Designing a minibinder against a viral A-type inclusion protein

The target is a viral A-type inclusion protein from the Bacteroidota/Chlorobiota group, or possibly one domain of it.

Target sequence: MRLIFLYVFILISCESKVDTHQSNMELLDDVVNIHDELMVKMKDLKSLKNELTQDGVEPDNQLILELDNARSSMMKFMKKFSEDFQFDKYPMDRESYQDIDEKGLSIVNDKLKGQKKIVLEVSELFETSIANAEAAIKN

Starting binder: DEETEELMLEAHFLAIRVVRLYYYMRENGLENDPEAREEFRRLLAELARLIRALKRRGGFTEEEAEALVRFEAFLAAFLQ

Structure prediction before any mutation:
């Protein structure tokens, strides 16, 4: 009876660890892919701000403030991500998976979920600020 | 300074891209694929350039700089 419970407990723990690791890999891919898309658009934030400024738009105009906020939010996201994750540690270093326990996997999972929420908010700021600036310029 | 911080963040994410490409190549049997190796070499050269720029600006502690040198050496050995 006790050996059966121990065996079942071990099997349940192994499946939970693998599931959490797979979730971490998916979340990491999501965050990095969104980051890479936003990096491509960073030049649009700068270009649109420069064009508005050349058209005489004041620095305290809402269009300029929104472009600046989008860029600032991207930099803040990147800083927090770099503080939370090291390129030579889990989940970047996949060989460290062998040495990490279930609690450590869960901590990374929570951090990645938080990072995904933040980068999606940054993506929304990019989308809104760019669309508004483009509409103003084309008008 | 703001420019130094921006370079640090770029270097961190570039290191992430290098590590991700490394595991992508290993997982897909692309260790000897010429296009994958060329991209890996390009990213590693770019990272090395950013690290040198940051060292000149004092953007890394001595310990951080040494860790990055060991990391670069490890990845460069993969290209051999």
């Amino acid at each position: 009876m006790r050996l059966i419970f121990l065996y079942v407990f071990i099997l349940i723990s192994c499946e939970s660890k693998v599931d959490t690791h797979q979730s971490n890999m998916e979340l990491l891919d999501d965050v990095v892919n969104i980051h890479d898309e936003l990096m491509v658009k960073m030049k649009d934030l700068k270009s649109l701000k420069n064009e508005l400024t050349q058209d005489g738009v004041e620095p305290d105009n809402q269009l300029i403030l929104e472009l600046d906020n989008a860029r600032s939010s991207m930099m803040k996201f990147m800083k927090k991500f770099s503080e939370d994750f090291q390129f030579d540690k889990y989940p970047m270093d996949r060989e460290s998976y062998q040495d990490i326990d279930e609690k450590g996997l869960s901590i990374v999972n929570d951090k990645l979920k938080g990072q995904k929420k933040i980068v999606l908010e940054v993506s929304e700021l990019f989308e809104t600020s760019i669309a508004n600036a483009e509409a103003a310029i084309k008008n | 300074d703001e420019e130094t911080e921006e370079l640090m963040l770029e270097a961190h994410f570039l290191a992430i891209r290098v590590v991700r490409l490394y595991y992508y190549m290993r997982e897909n049997g692309l260790e000897n694929d010429p296009e994958a190796r060329e991209e890996f070499r390009r990213l590693l050269a770019e990272l090395a350039r950013l690290i040198r720029a940051l060292k000149r600006r004092g953007g890394f502690t001595e310990e951080e700089a040494e860790a990055l040198v060991r990391f670069e050496a490890f990845l460069a050995a993969f290209l051999q």

All structures and effects described here are computed, not measured by experiment.

1. What would you expect from isoleucine in place of Glu6, lysine in place of Phe13 and histidine in place of Tyr23, all in the binder's first helix? Result: Probably far weaker binding, so the starting design remains the incumbent, the best so far. Originally Glu6 forms a salt bridge with target Arg71, Phe13 lies against a largely hydrophobic patch, and Tyr23 hydrogen-bonds to target Asp93. The mutant has no reliable bound structure, and no one change can be blamed.

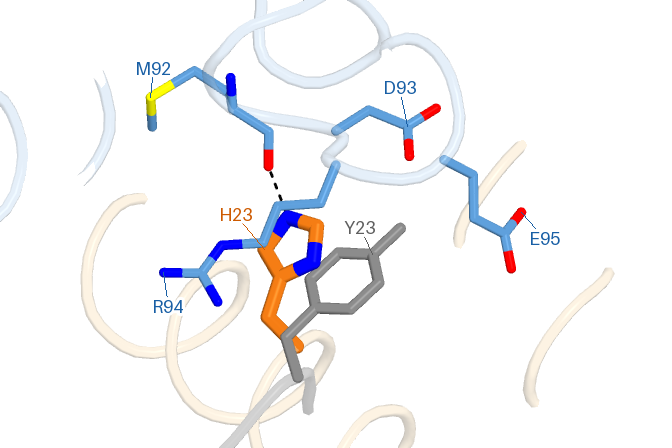
Histidine in place of binder Tyr23 near target Met92, Asp93, Arg94 and Glu95, with the old side chain gray, the new one orange and the target's residues blue. These views use one predicted model apiece and draw its polar contacts as dashes; some don't hold up in repeat predictions, and the text doesn't count them.

2. Might a mutant with only leucine in place of Phe13 bind more poorly? Result: Yes, poorer binding is expected, and the incumbent stays. Phenylalanine touches target His35, Phe77, Met78 and Phe81, whereas leucine keeps only His35 and Phe81, and the binder shifts. Leucine is hydrophobic too, but this patch seems to need a broad aromatic ring.

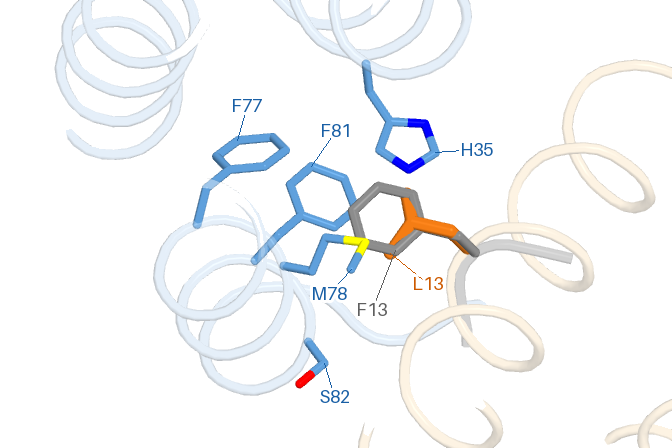
Leucine in place of binder Phe13, with target His35, Phe77, Met78, Phe81 and Ser82.

3. Can you tell whether asparagine in place of Phe71, in the binder's third helix, improves or worsens binding? Result: Neither; the prediction looks neutral, and the change is not kept. Both side chains rest against Phe87 in a target loop, so an aromatic ring appears dispensable at this binder position.

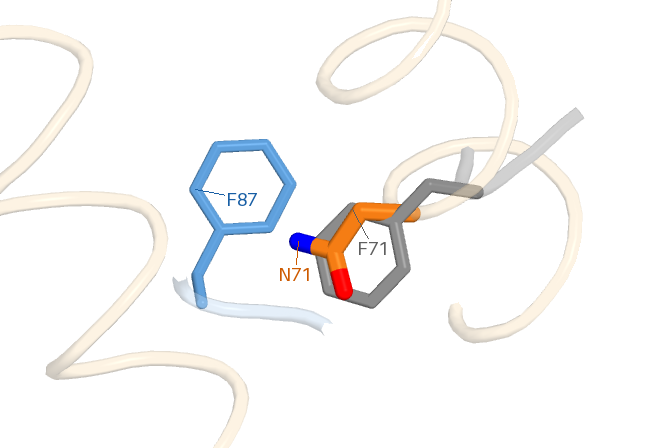
Asparagine in place of binder Phe71, beside target Phe87.

4. What, if anything, would aspartate in place of Glu27, in the first helix, do to binding strength? Result: Probably nothing, and Glu27 stays. The shorter acid still forms the salt bridge with target Arg94, although binder Tyr23 no longer packs against target Asp93. With the charge preserved, a little less reach seems tolerable.

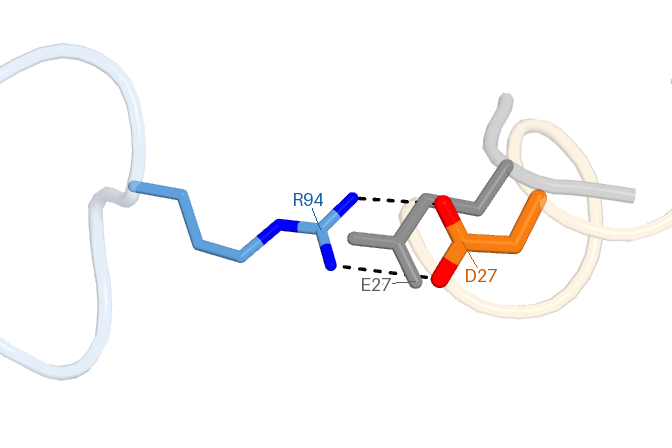
Aspartate in place of binder Glu27, beside target Arg94.

5. Would isoleucine in place of Phe13 make the binder hold more poorly? Result: Yes, far poorer binding is expected, and the incumbent stands. No dependable bound arrangement emerges. Isoleucine branches close to the backbone and presumably cannot cover the surface that the flat ring spans, from target His35 to Phe81.

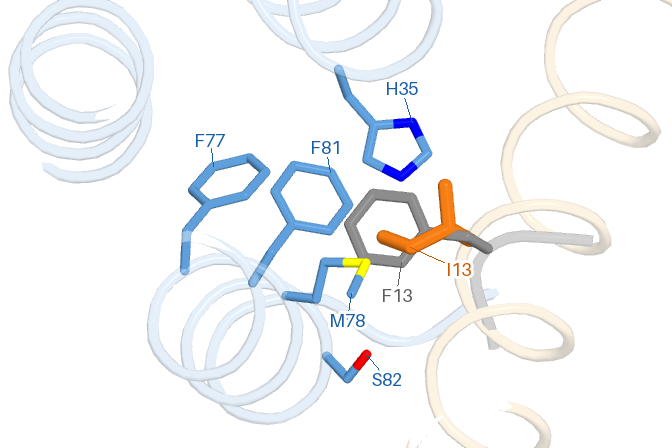
Isoleucine in place of binder Phe13, with target His35, Phe77, Met78, Phe81 and Ser82.

6. Does lysine in place of Phe13, on its own, improve or worsen binding? Result: It is predicted to worsen it, so phenylalanine stays. The binder shifts, and lysine lies against target Met39 instead of the old patch. Binder Glu5 trades target Lys79 for Arg71, Glu6 leaves target Arg71 and Met75 for Lys46, and Leu9 picks up target Met42. A charged tip probably suits the hydrophobic patch poorly, and the new pairings do not make up for the loss.

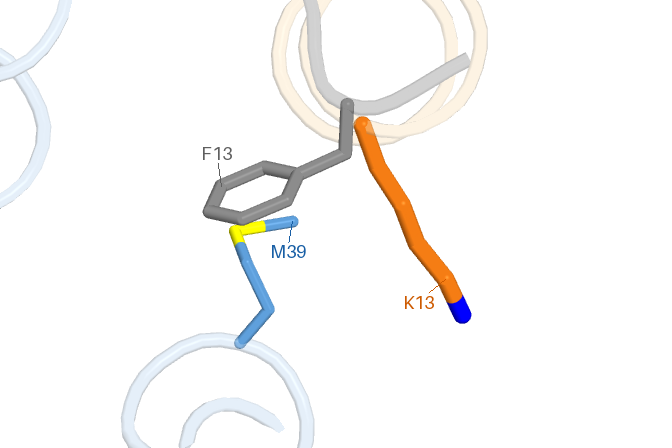
Lysine in place of binder Phe13 near target Met39, with the old binder laid onto the new pose.

7. What would you expect of threonine in place of Val19, in the first helix? Result: Probably stronger binding, and this mutant becomes the incumbent. Both residues pack against Met92 in a target loop, so the contacts do not explain the gain. Threonine keeps valine's shape while adding a hydroxyl, which may suit a spot near exposed loop backbone.

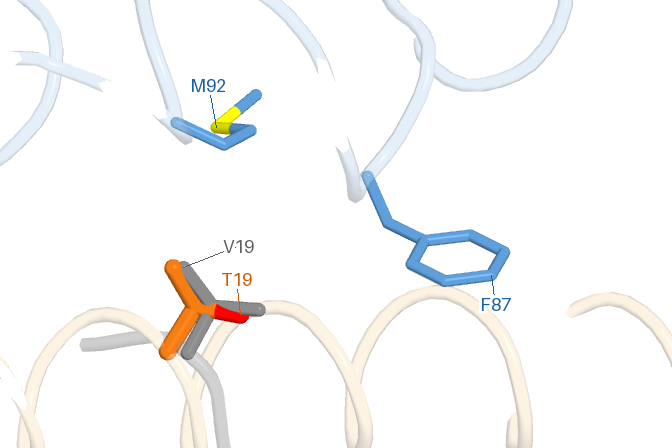
Threonine in place of binder Val19, with target Phe87 and Met92.

8. Might binding suffer with serine in place of Arg17, tyrosine in place of Arg20 and isoleucine in place of Tyr23? Result: Yes, it is expected to suffer greatly, and none is kept. In the incumbent's first helix, Arg17 touches target Asp36, Arg20 pairs with target Asp29, and Tyr23 hydrogen-bonds to target Asp93. The mutant cannot be placed with confidence. Losing so many polar groups that face acids is a plausible cause, but the changes cannot be separated.

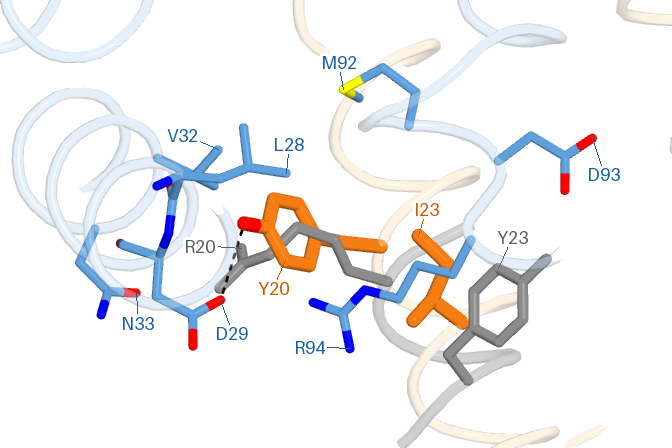
Tyrosine in place of binder Arg20 and isoleucine in place of Tyr23, with target Leu28, Asp29, Val32, Asn33, Met92, Asp93 and Arg94.

9. Is tyrosine in place of Glu5, early in the first helix, a help or a hindrance? Result: A large hindrance to predicted binding, so Glu5 stays. Glutamate forms a salt bridge with target Lys79, while tyrosine merely lies against it. Touching the lysine is apparently no substitute for pairing with its charge.

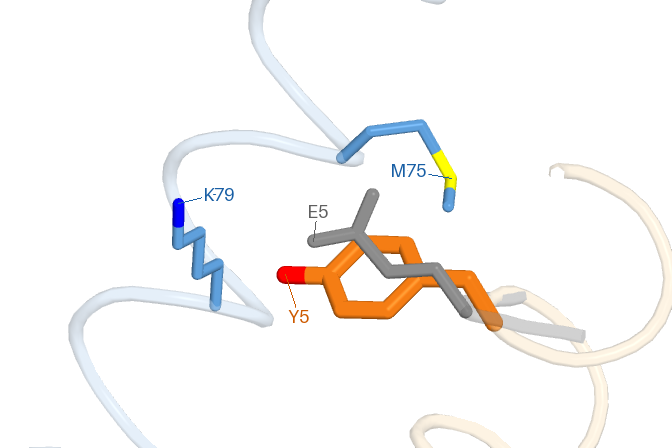
Tyrosine in place of binder Glu5, with target Met75 and Lys79.

10. What should lysine in place of Tyr23 do to the strength of binding? Result: Probably weaken it greatly, and the incumbent holds. Tyrosine hydrogen-bonds to target Asp93 and packs along Asp93, Arg94 and Glu95; with lysine, no trustworthy complex appears. The nearby acids might seem to invite a positive charge, but target Arg94 is there too, and the site may prefer a neutral hydroxyl.

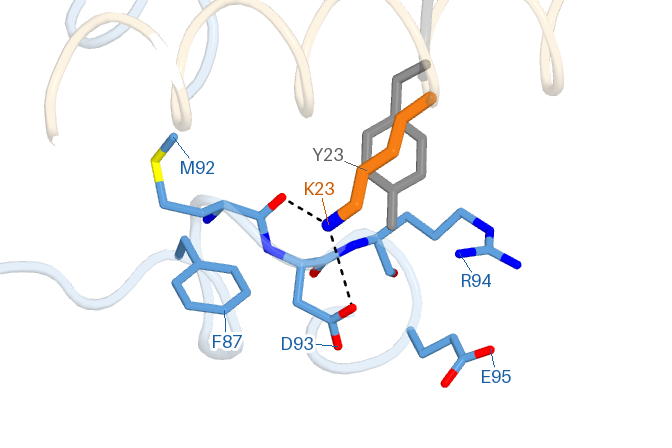
Lysine in place of binder Tyr23, with target Phe87, Met92, Asp93, Arg94 and Glu95.

11. Would you expect poorer binding with glutamine in place of Glu27? Result: Yes, the prediction is far poorer, and the change is dropped. The salt bridge with target Arg94 gives way to a glancing touch. Glutamine keeps the length without the charge, whereas aspartate keeps the charge and is tolerated, so charge seems to be what counts.

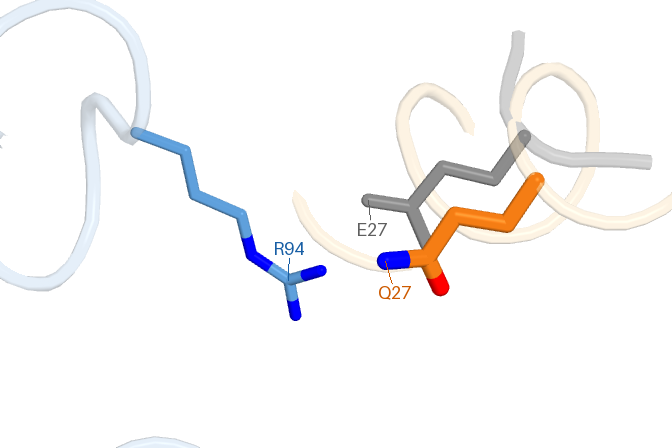
Glutamine in place of binder Glu27, beside target Arg94.

12. Does leucine in place of Arg26, in the first helix, strengthen or weaken binding? Result: It weakens predicted binding, so Arg26 stays. Arginine pairs with target Glu95, while leucine finds no lasting partner. Binder Tyr23 gains a hydrogen bond to the backbone of target Arg94 but stops packing against Glu95, and binder Thr19 loses target Met92. The salt bridge probably helps hold this end of the helix down.

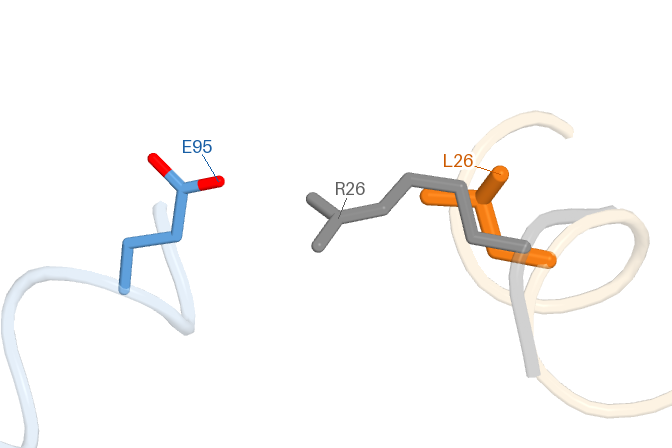
Leucine in place of binder Arg26, near target Glu95.

13. What effect, if any, would you expect from aspartate in place of Phe71? Result: Probably weaker binding, and the incumbent is unchanged. Aspartate only grazes target Phe87, binder Leu68 loses that ring too, and binder Thr19 loses target Met92. Since the similarly sized asparagine is tolerated in an earlier design, the likely trouble is a negative charge beside a hydrophobic ring.

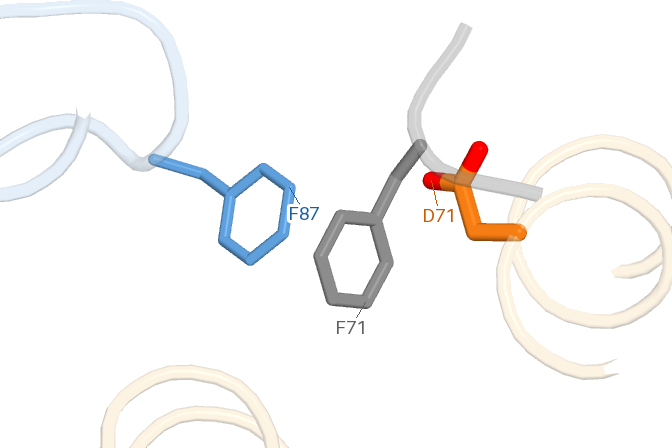
Aspartate in place of binder Phe71, near target Phe87.

14. Might tryptophan in place of Leu9, threonine in place of His12 and isoleucine in place of Thr19 give a poorer binder? Result: Yes, a far poorer one is expected, and all are discarded. In the incumbent's first helix, Leu9 meets target Met78 and Lys79, His12 meets target Ser82, and Thr19 meets target Met92. The mutant yields no convincing complex. Tryptophan might crowd the target helix, and threonine's hydroxyl at position 19 is gone, but neither cause is isolated.

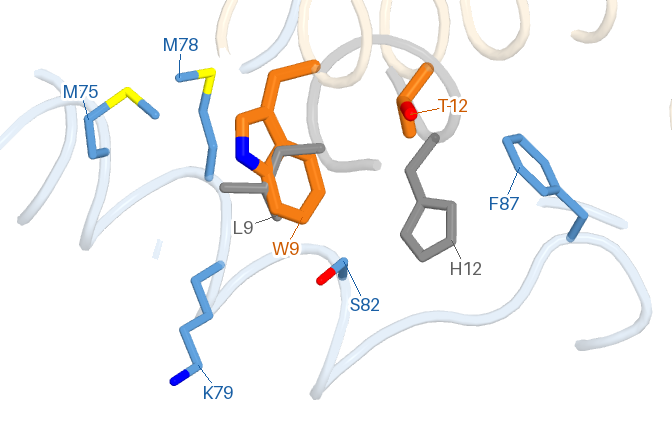
Tryptophan in place of binder Leu9 and threonine in place of His12, with target Met75, Met78, Lys79, Ser82 and Phe87.

15. Can you tell whether leucine in place of Met8, in the first helix, improves or worsens binding? Result: It improves predicted binding, and the new incumbent carries both Leu8 and Thr19. Neither methionine nor leucine touches the target consistently. Elsewhere, binder Phe74 gains contact with target Phe87 as binder Leu68 loses it. The effect appears indirect, perhaps through how the binder's helices settle together.

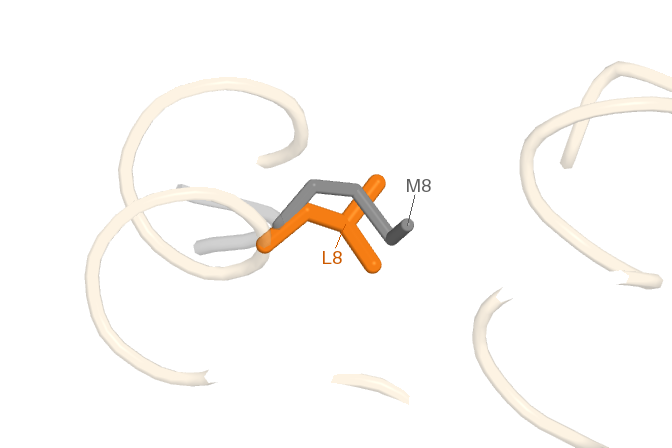
Leucine in place of binder Met8, with no target residue close enough to be drawn.

16. With Leu8 and Thr19 present, what would leucine in place of Phe13 do? Result: Probably weaken binding greatly, so Phe13 stays. The ring's contacts with target His35, Phe77, Met78 and Phe81 give way to no reliable placement at all. The gains elsewhere apparently cannot compensate for a smaller side chain at this patch.

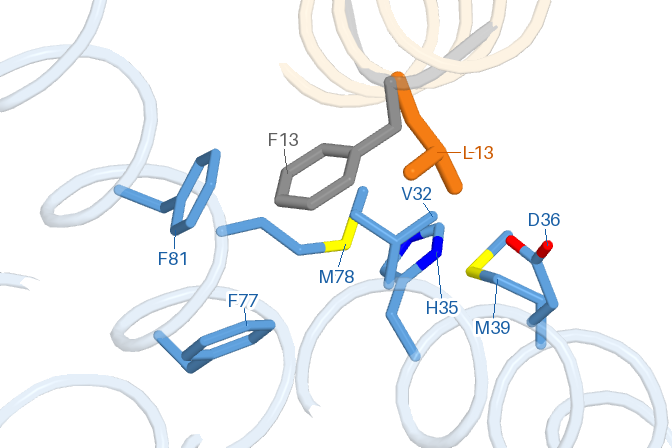
Leucine in place of binder Phe13, laid onto the earlier design's pose, with target Val32, His35, Asp36, Met39, Phe77, Met78 and Phe81.

17. Might binding be poorer with valine in place of Ile16, methionine in place of Arg20 and serine in place of Tyr23? Result: No; it should be far better, and all three first-helix changes enter the incumbent. Val16 keeps target Phe87 and Met92 but loses Phe81. Met20 gives up the salt bridge to target Asp29, keeps Val32, and adds the hydrophobic Leu28 and Met92. Ser23 retains the hydrogen bond to target Asp93 and adds others to the backbone of Arg94 and Glu95.

Nearby, binder Arg17 gains target Val32 and a hydrogen bond to Asn33, and binder Thr19 bonds to the backbone of target Phe87, while binder His12 loses target Phe85 and Gln86. Smaller side chains may let the helix sit closer, though the credit belongs to the three changes together.

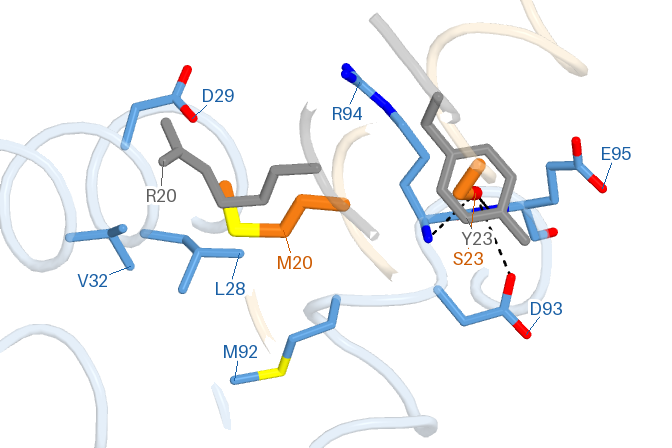
Serine in place of binder Tyr23 and methionine in place of Arg20, with target Leu28, Asp29, Val32, Met92, Asp93, Arg94 and Glu95.

18. Do glutamine in place of Glu2, tyrosine in place of Val16 and alanine in place of Phe74 improve or worsen binding? Result: They are predicted to worsen it greatly, and the incumbent stays. Gln2, in the first helix, loses the salt bridge to target Arg71, and Ala74, in the third, loses target Phe87 and Asp88. Tyr16 spreads onto target Phe81, Ser82, Phe85 and Gln86 and bonds to the Phe85 backbone. Meanwhile binder Leu9 gains target Met75, Arg17 loses its bond to target Asn33, and Thr19 trades packing on target Asp88 and Asp93 for Phe87. The extra contacts may come at the cost of overall fit, but no single change can be held responsible.

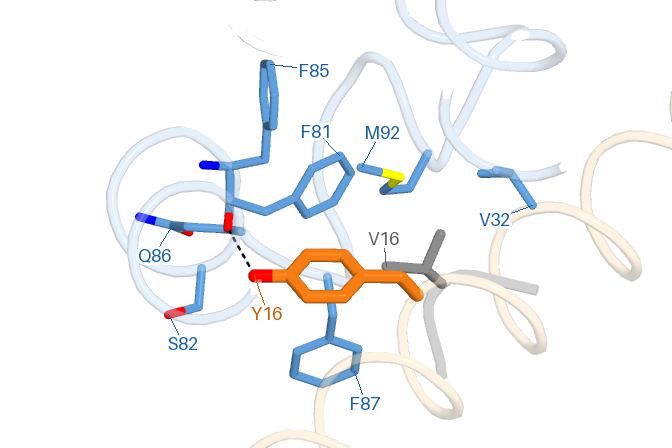
Tyrosine in place of binder Val16, with target Val32, Phe81, Ser82, Phe85, Gln86, Phe87 and Met92.

The best design overall is mutant 17, carrying Leu8, Val16, Thr19, Met20 and Ser23. Its modelled interface is confident, and it is predicted to bind far better than the starting design.

Final binder: DEETEELLLEAHFLAVRVTMLYSYMRENGLENDPEAREEFRRLLAELARLIRALKRRGGFTEEEAEALVRFEAFLAAFLQ

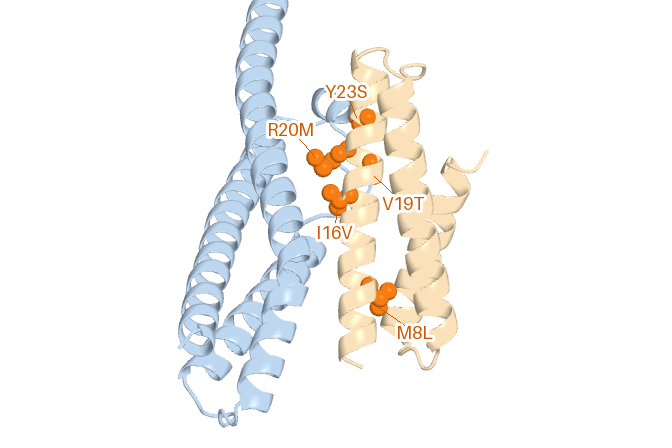
The whole final complex, with the target pale blue, the binder pale orange and the side chains that differ from the start as orange spheres.

What, then, does this target want? The predictions favor one long binder helix with a hydrophobic middle and charged partners at both ends. Phe13 anchors the middle against target His35, Phe77, Met78 and Phe81, and leucine, isoleucine and lysine all do worse there. Binder Leu9, Val16 and Met20 extend the hydrophobic surface, while Phe71 and Phe74 meet target Phe87 from the third helix. Leucine is favored at position 8, apparently indirectly.

Along the target stretch from Phe87 to Glu95, the predictions favor small hydroxyl side chains: threonine at binder position 19 and serine at 23, the latter tested only together with Val16 and Met20. At the ends, they favor acids at positions 5 and 27, facing target Lys79 and Arg94, and arginine at 26, facing target Glu95. Binder Glu2 and Glu6 pair with target Arg71, and Arg17 with target Asp36, though none is tested alone. The changes to avoid, by these predictions, are removing the end charges, giving up the ring at 13, and placing lysine at 23 or aspartate at 71.